Engineer: How does a small helical binder grip a surface that mixes greasy rings, exposed backbone and acidic side chains? That is the problem at this site on the abasic site processing protein from Cellvibrionales.

Target: MCGRIFVRPEAKTQNLLHQLNLEHFTLPDTPNVAPTEAIPVIHYWEDRLTVSPMRWWLVPSWSDGPNTKFAMFNARIETIASSRAYKGPLKYRRGIVPVSGFVEWKREANKKQPYYFEGQEQSLALAAIWETWRDELLSVSILTQPANTDFAQYHDRMPVMLAGDHITQWLDHSISAEDELASVHGASITLSARAVSTQINNGRVKEWV

Starting minibinder: DEKEETIKKILKILRKYAKEDKKFNIKKAEKLLKKRSSRSLRKLKKMLKNAEKYGFASPSSIQFMFFIFIKKFR

A model of the two together, with the target as the first chain:
């Protein structure tokens, strides 16, 4: 389950904004971001492509408000289209989370070893869905999929990562989300992995290189 | 008046969450806020207050919301 990301204004990550004509935005310098915290979301709002801060834990529009009973900071592609909470956002409120990298924990013997993953040649554009609740709260869930062969040694789930034309196609609501997800499955983004200190387990530790 | 009161409320939230972050300059933030319309300032105030209300206000979240607002609105 992808529950830790790094958002930093690195050259690769800012280049993603430049590619989308959003270079006037600068991403925050927020390492080790955990669910419920605010993350940047690239999305259409009032027919304009923009960047908005959103709570990383989706709040369904029909709900009574935020809660953490279900892990709604991730949305599994296997069930997303049939989910009461996710099917509307999947159809009408797609977004991209620009990240420097993300963290997953590998089970090693009787311990979980955190690893930091980043794109070797490009930044990561994570597929996401978002929601507005009572005109008071923007919230977001990051899409996940089964790990591919290379990633499976670390964890059984990985985020859905977009590259090339898939970035703009995901944001184009005239394209079926299910068709787009089928075409991006097994994307060719190569990841680098490095072991990191277990201090990363504490989401309040924000000093990272 | 109403614009000045809105700015004062925004600055109160910014000071509360940014006091331990030496990178965040409150005087510069005030100057930037004074350049914005009352409508835009009310949107920022609402966003910051909702972050507190719904439990995701933090130094990083509040600063991020402020910097995005400055770049998004005039």
């Amino acid at each position: 389950m992808c529950g830790r990301i790094f958002v930093r204004p690195e050259a690769k990550t800012q280049n993603l904004l430049h590619q989308l004509n959003l270079e006037h935005f600068t991403l925050p310098d927020t390492p080790n971001v955990a669910p419920t915290e605010a993350i940047p979301v690239i999305h259409y709002w009032e027919d304009r492509l923009t960047v908005s801060p959103m709570r990383w834990w989706l709040v369904p529009s029909w709900s009574d408000g935020p809660n953490t009973k279900f892990a709604m900071f991730n949305a599994r592609i296997e069930t997303i289209a049939s989910s009461r909470a996710y099917k509307g956002p999947l159809k009408y409120r797609r977004g991209i989370v620009p990240v420097s990298g993300f963290v997953e924990w590998k089970r090693e013997a009787n311990k979980k070893q955190p690893y930091y993953f980043e794109g070797q040649e490009q930044s990561l554009a994570l597929a996401a869905i978002w929601e507005t609740w009572r005109d008071e709260l923007l919230s977001v869930s990051i899409l996940t999929q089964p790990a591919n062969t290379d990633f499976a040694q670390y964890h059984d789930r990985m985020p859905v990562m977009l590259a090339g034309d898939h970035i703009t196609q995901w944001l184009d609501h005239s394209i079926s989300a299910e068709d787009e997800l089928a075409s991006v499955h097994g994307a060719s983004i190569t990841l680098s992995a490095r072991a990191v200190s277990t201090q990363i387990n504490n989401g309040r530790v924000k000093e990272w290189v | 008046d109403e614009k000045e009161e809105t700015i004062k409320k925004i600055l109160k939230i910014l000071r509360k969450y940014a006091k331990e972050d030496k990178k965040f300059n409150i005087k510069k933030a005030e100057k930037l806020l004074k350049k914005r319309s009352s409508r835009s300032l009310r949107k920022l105030k609402k966003m910051l207050k909702n972050a507190e209300k719904y439990g995701f206000a933090s130094p990083s979240s509040i600063q991020f919301m402020f910097f995005i607002f400055i770049k998004k609105f005039r």

Analyst: It has to cover nonpolar patches while giving polar groups partners. All structures and outcomes here are computed, not measured.

Engineer: What about the binder mutations K23R+K53F+K71R? K23 and K53 form salt bridges with target D29 and E136, while K71 rests on target F25.

Analyst: The predicted loss is large, with no reliable binding geometry. Phenylalanine cannot keep the salt bridge, but any of the three could be responsible.

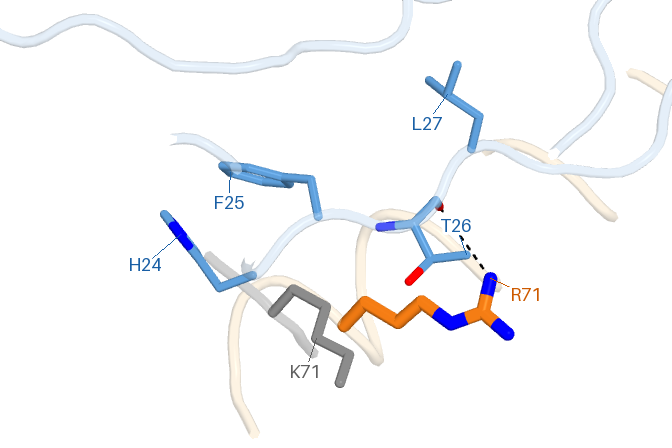
K71R near target F25 and T26, with the old side chain gray, the new one orange and target residues blue. These views use one predicted model apiece and draw its polar contacts as dashes; only those that persist from model to model count as bonds in the text.

Engineer: And M47F+Y54I+K72R? M47 grazes target P53. Y54 lies against target P66, W133 and L137 and hydrogen-bonds to E136. K72 contacts target F25 and T50 and hydrogen-bonds to V51's backbone and S52.

Analyst: This candidate is predicted to diminish binding sharply, and its placement is uncertain. Losing the tyrosine's ring and hydroxyl is one plausible cause.

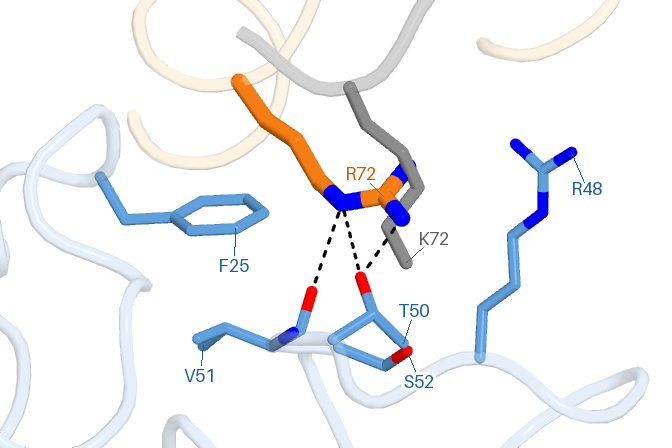
K72R near target F25, T50, V51 and S52.

Engineer: K46I alone? This helix 3 lysine binds both the carboxylate and backbone of target D135.

Analyst: It is predicted to be strongly deleterious, leaving no dependable pose. Isoleucine can supply neither interaction, which suggests that this polar anchor matters.

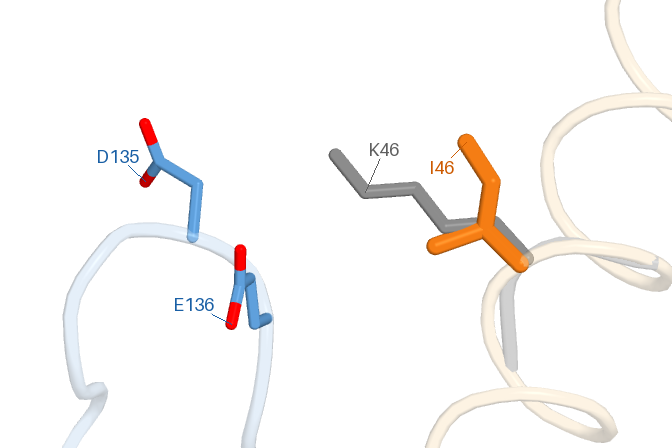
K46I near target D135 and E136.

Engineer: F56W? This loop phenylalanine sits against target A38, R55 and L137.

Analyst: It is predicted to diminish binding. Tryptophan keeps those neighbors and adds target M54, but binder K53 loses its salt bridge. The larger ring may nudge helix 3 aside.

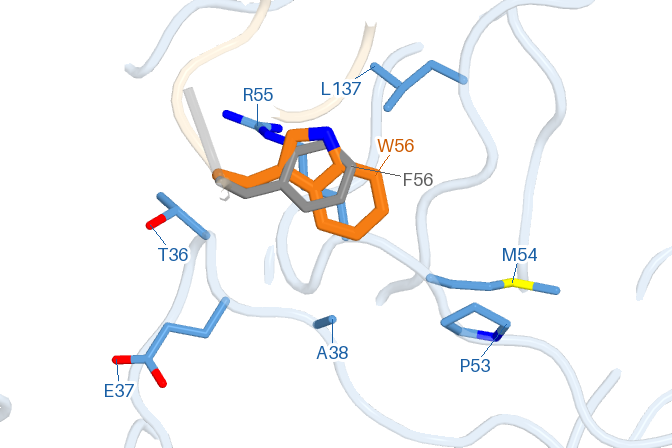
F56W near target A38, M54, R55 and L137.

Engineer: Y54I+S60H? Y54 covers the patch around target W133, while S60, in helix 4, only brushes target T30 and E37.

Analyst: Predicted binding falls steeply, with no clear docking arrangement. Y54I is again a suspect, though the histidine could contribute.

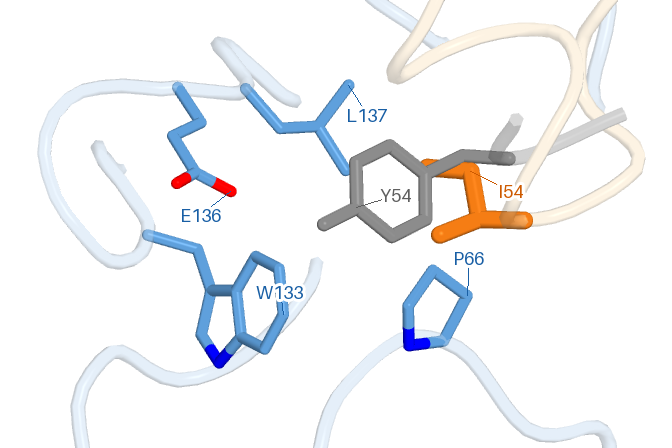
Y54I near target P66, W133, E136 and L137.

Engineer: What does S60K alone do to that light contact with target T30 and E37?

Analyst: It brings a large predicted loss, and no trustworthy complex emerges. Lysine might suit E37, but its length or repulsion from nearby target K206 could outweigh that.

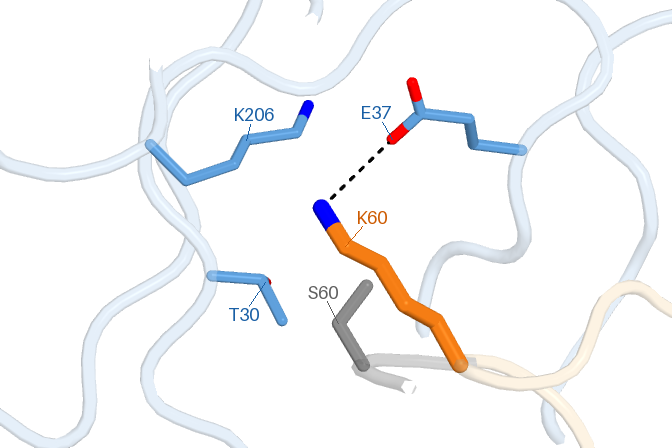
S60K near target T30, E37 and K206.

Engineer: N50H+Y54R+S61D? N50 and S61 hydrogen-bond to the target backbone at E136 and A38, and Y54 lies against target W133.

Analyst: The set is predicted to be highly deleterious, with its position unresolved. Charges replace two neutral contact residues and may be costly to bury.

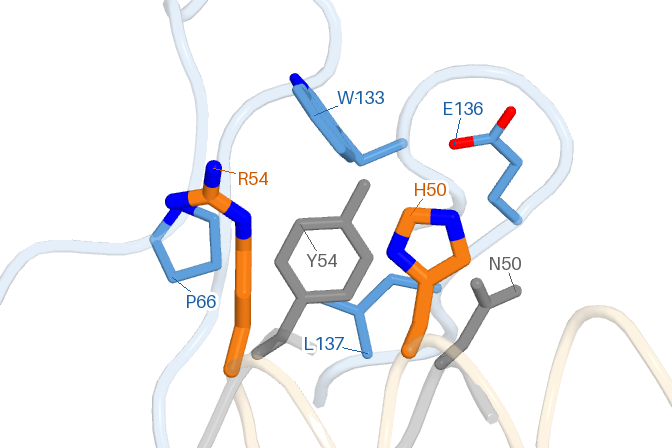
Y54R and N50H near target P66, W133, E136 and L137.

Engineer: Y54L+F56L+S61H? Both rings touch target L137, and S61 bonds to target A38's backbone.

Analyst: A severe loss is predicted, without a credible pose. Leucines may cover the surface less well than flat rings, and histidine may crowd the backbone.

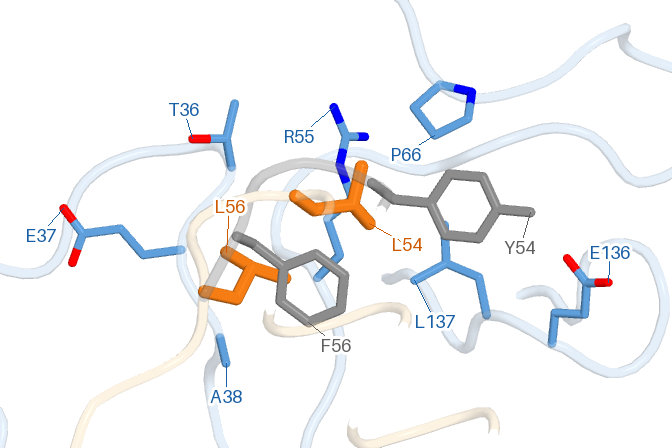
Y54L and F56L near target A38, R55, P66 and L137.

Engineer: M65I? This helix 4 methionine leans on target P53.

Analyst: It is predicted to boost binding and becomes the incumbent. Isoleucine keeps that contact, while binder S60 settles against target T30. A stiffer, branched side chain may fit the proline more snugly.

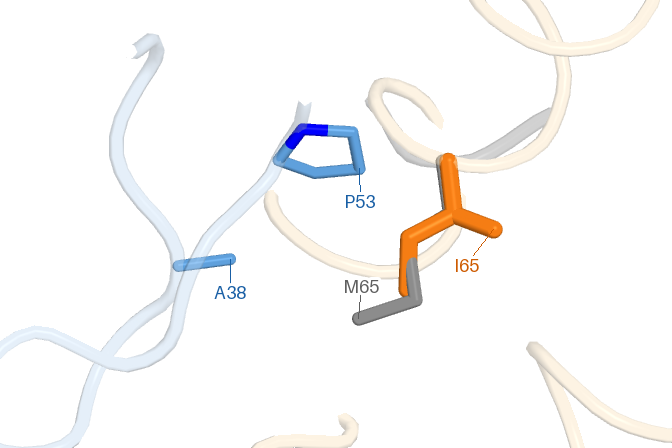
M65I near target A38 and P53.

Engineer: On that background, M47V+K71Q? M47 hardly reaches target P53, and K71 lies on target F25.

Analyst: The pair is predicted to be beneficial and is carried forward. V47 has no lasting target contact. Q71 touches target F25 and T26 and bonds to T26's backbone, a plausible source of the gain. Binder S58 and S60 also gain hydrogen bonds to target E37, although S60 leaves T30.

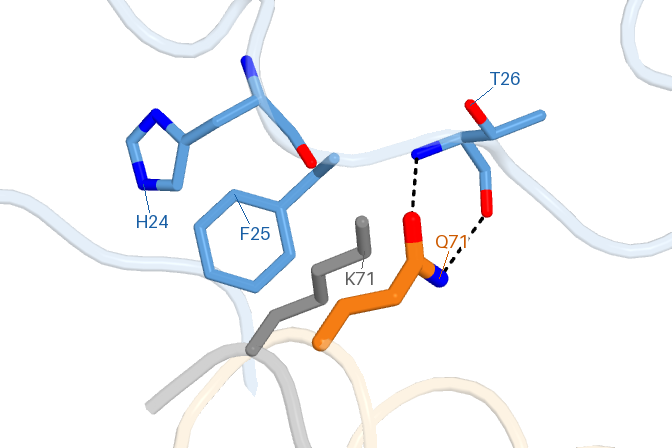
K71Q near target H24, F25 and T26.

Engineer: S60Q+F64G+K72Q? S60 now bonds to target E37. F64 covers target P28, A38, I39, P40 and P53. K72 touches target F25 and bonds to V51 and S52.

Analyst: This gives a predicted gain, so all three join the incumbent. Q60 reaches target T30 and K206 and bonds to P31's backbone. Q72 bonds to target T50 and V51's backbone. G64 scarcely meets the target, but binder I65 and I68 gain contacts with target A38 and P28. Removing the ring may let the helix sit closer, though no mutation earns individual credit.

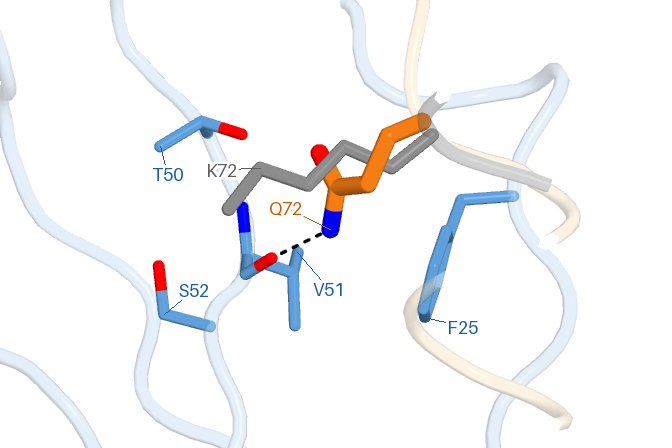
K72Q near target F25, T50, V51 and S52.

Engineer: K19G+I68F? K19 has no persistent target contact, while I68 nestles among target F25, P28, P40, V51, S52 and P53.

Analyst: The pair is predicted to diminish binding greatly. G19 stays off the target. F68 gains target L27 but loses S52 and P53, while binder K23 loses its salt bridge and Q72 its bond to target T50. The ring may displace the helix.

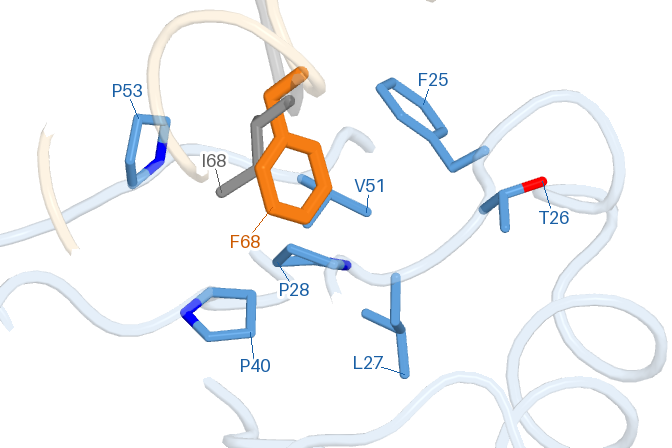
I68F near target F25, L27, P28, P40 and V51.

Engineer: F67Y+Q71L+Q72N? F67 lies along target T26, L27 and P28. The glutamines bond to target T26, T50 and V51.

Analyst: The predicted loss is substantial. Y67 only skims target P28, L71 disengages, and N72 shifts to target F25 and T26's backbone. This end of the binder seems to slip out of register.

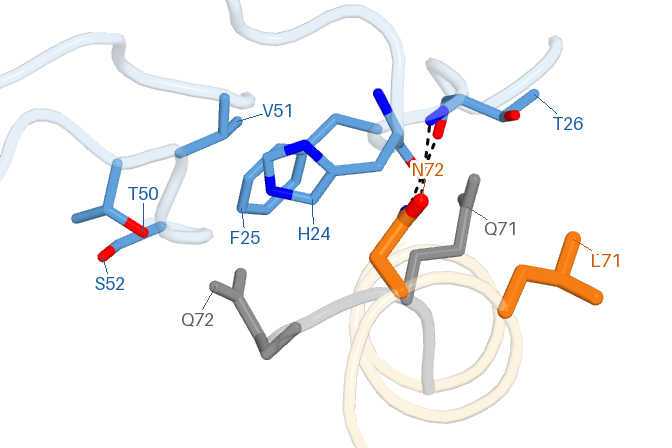
Q72N and Q71L near target F25, T26, T50 and V51.

Engineer: F56Y+S61T+Q71L? F56 touches target A38, R55 and L137, while S61 and Q71 bond to the target backbone at A38 and T26.

Analyst: Together they are predicted to be strongly deleterious. Y56 trades target A38 for P66, T61 makes only glancing contact, and L71 lies along target T26 to P28. Both backbone hydrogen bonds vanish, as does binder Q60's to target P31, and added nonpolar contact apparently cannot compensate.

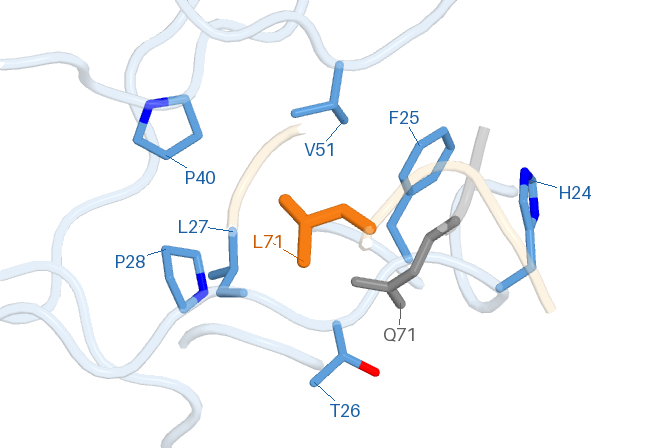
Q71L near target T26, L27 and P28.

Engineer: Q72N alone? Q72 bonds to target T50 and V51's backbone.

Analyst: It is predicted to be neutral, so the incumbent stays. The shorter amide keeps only the V51 bond, and binder K23 loses its salt bridge. Those lost contacts seem dispensable here.

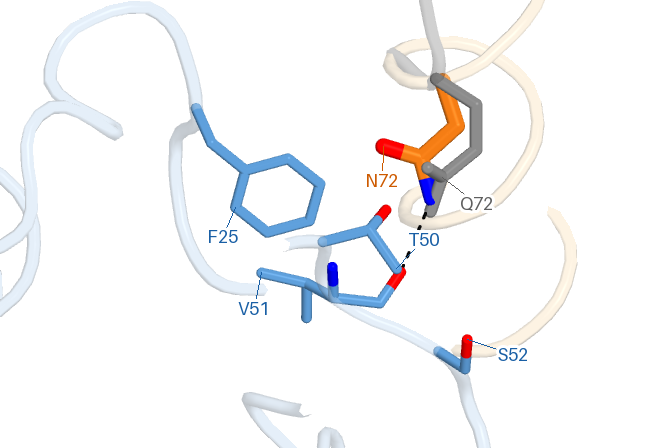
Q72N near target T50, V51 and S52.

Engineer: I68F alone, where isoleucine fills the space around target F25, P40 and P53?

Analyst: Predicted binding drops sharply, with no convincing pose. The mutation is damaging even without K19G, probably because the ring fits this hollow poorly.

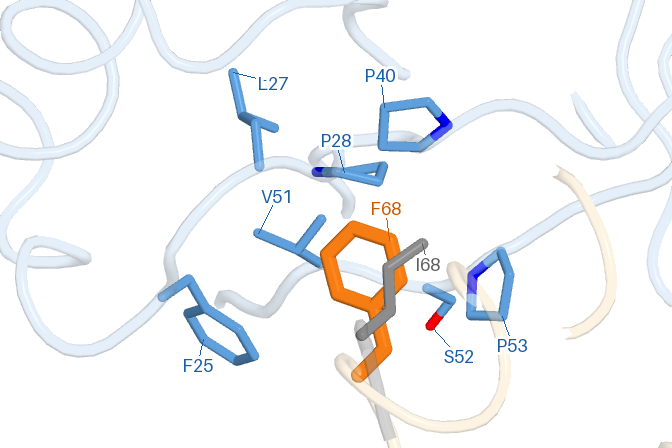
I68F near target F25, P28, P40 and P53.

Engineer: Which design comes out best overall?

Analyst: The one carrying M47V+S60Q+F64G+M65I+K71Q+K72Q. It is predicted to bind far better than the start, with a confidently modelled interface.

Its sequence: DEKEETIKKILKILRKYAKEDKKFNIKKAEKLLKKRSSRSLRKLKKVLKNAEKYGFASPQSIQGIFFIFIQQFR

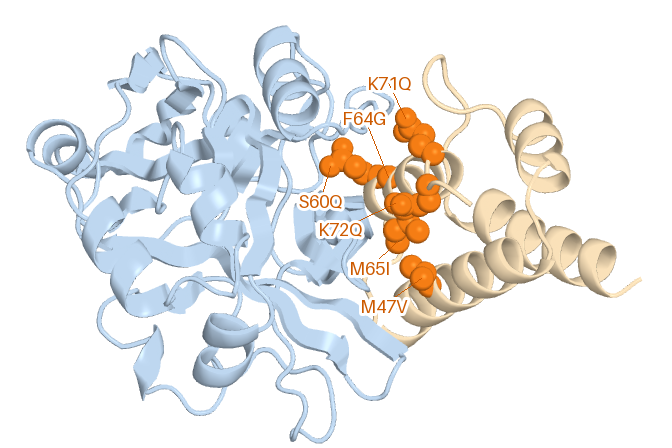
The final complex, with the target pale blue, the binder pale orange and side chains differing from the start as orange spheres.

Engineer: So what does this target want from a binder?

Analyst: The predictions favor branched hydrophobics at binder positions 65 and 68, against the patch around target P53, and phenylalanine at 56. They favor keeping lysine at 46, beside target D135. Y54, F67 and the backbone-binding N50 and S61 also carry the interface, and K23 and K53 pair with target acids, but these six change only in combinations, so their importance is less certain.

Neutral amides at binder 60, 71 and 72 suit the target's exposed backbone, with asparagine tolerated at 72. Glycine is accommodated at 64 alongside the glutamines. The predictions argue against isoleucine at 46, tryptophan at 56, lysine at 60 and phenylalanine at 68, and, more tentatively, against replacing Y54 or putting leucine at 71.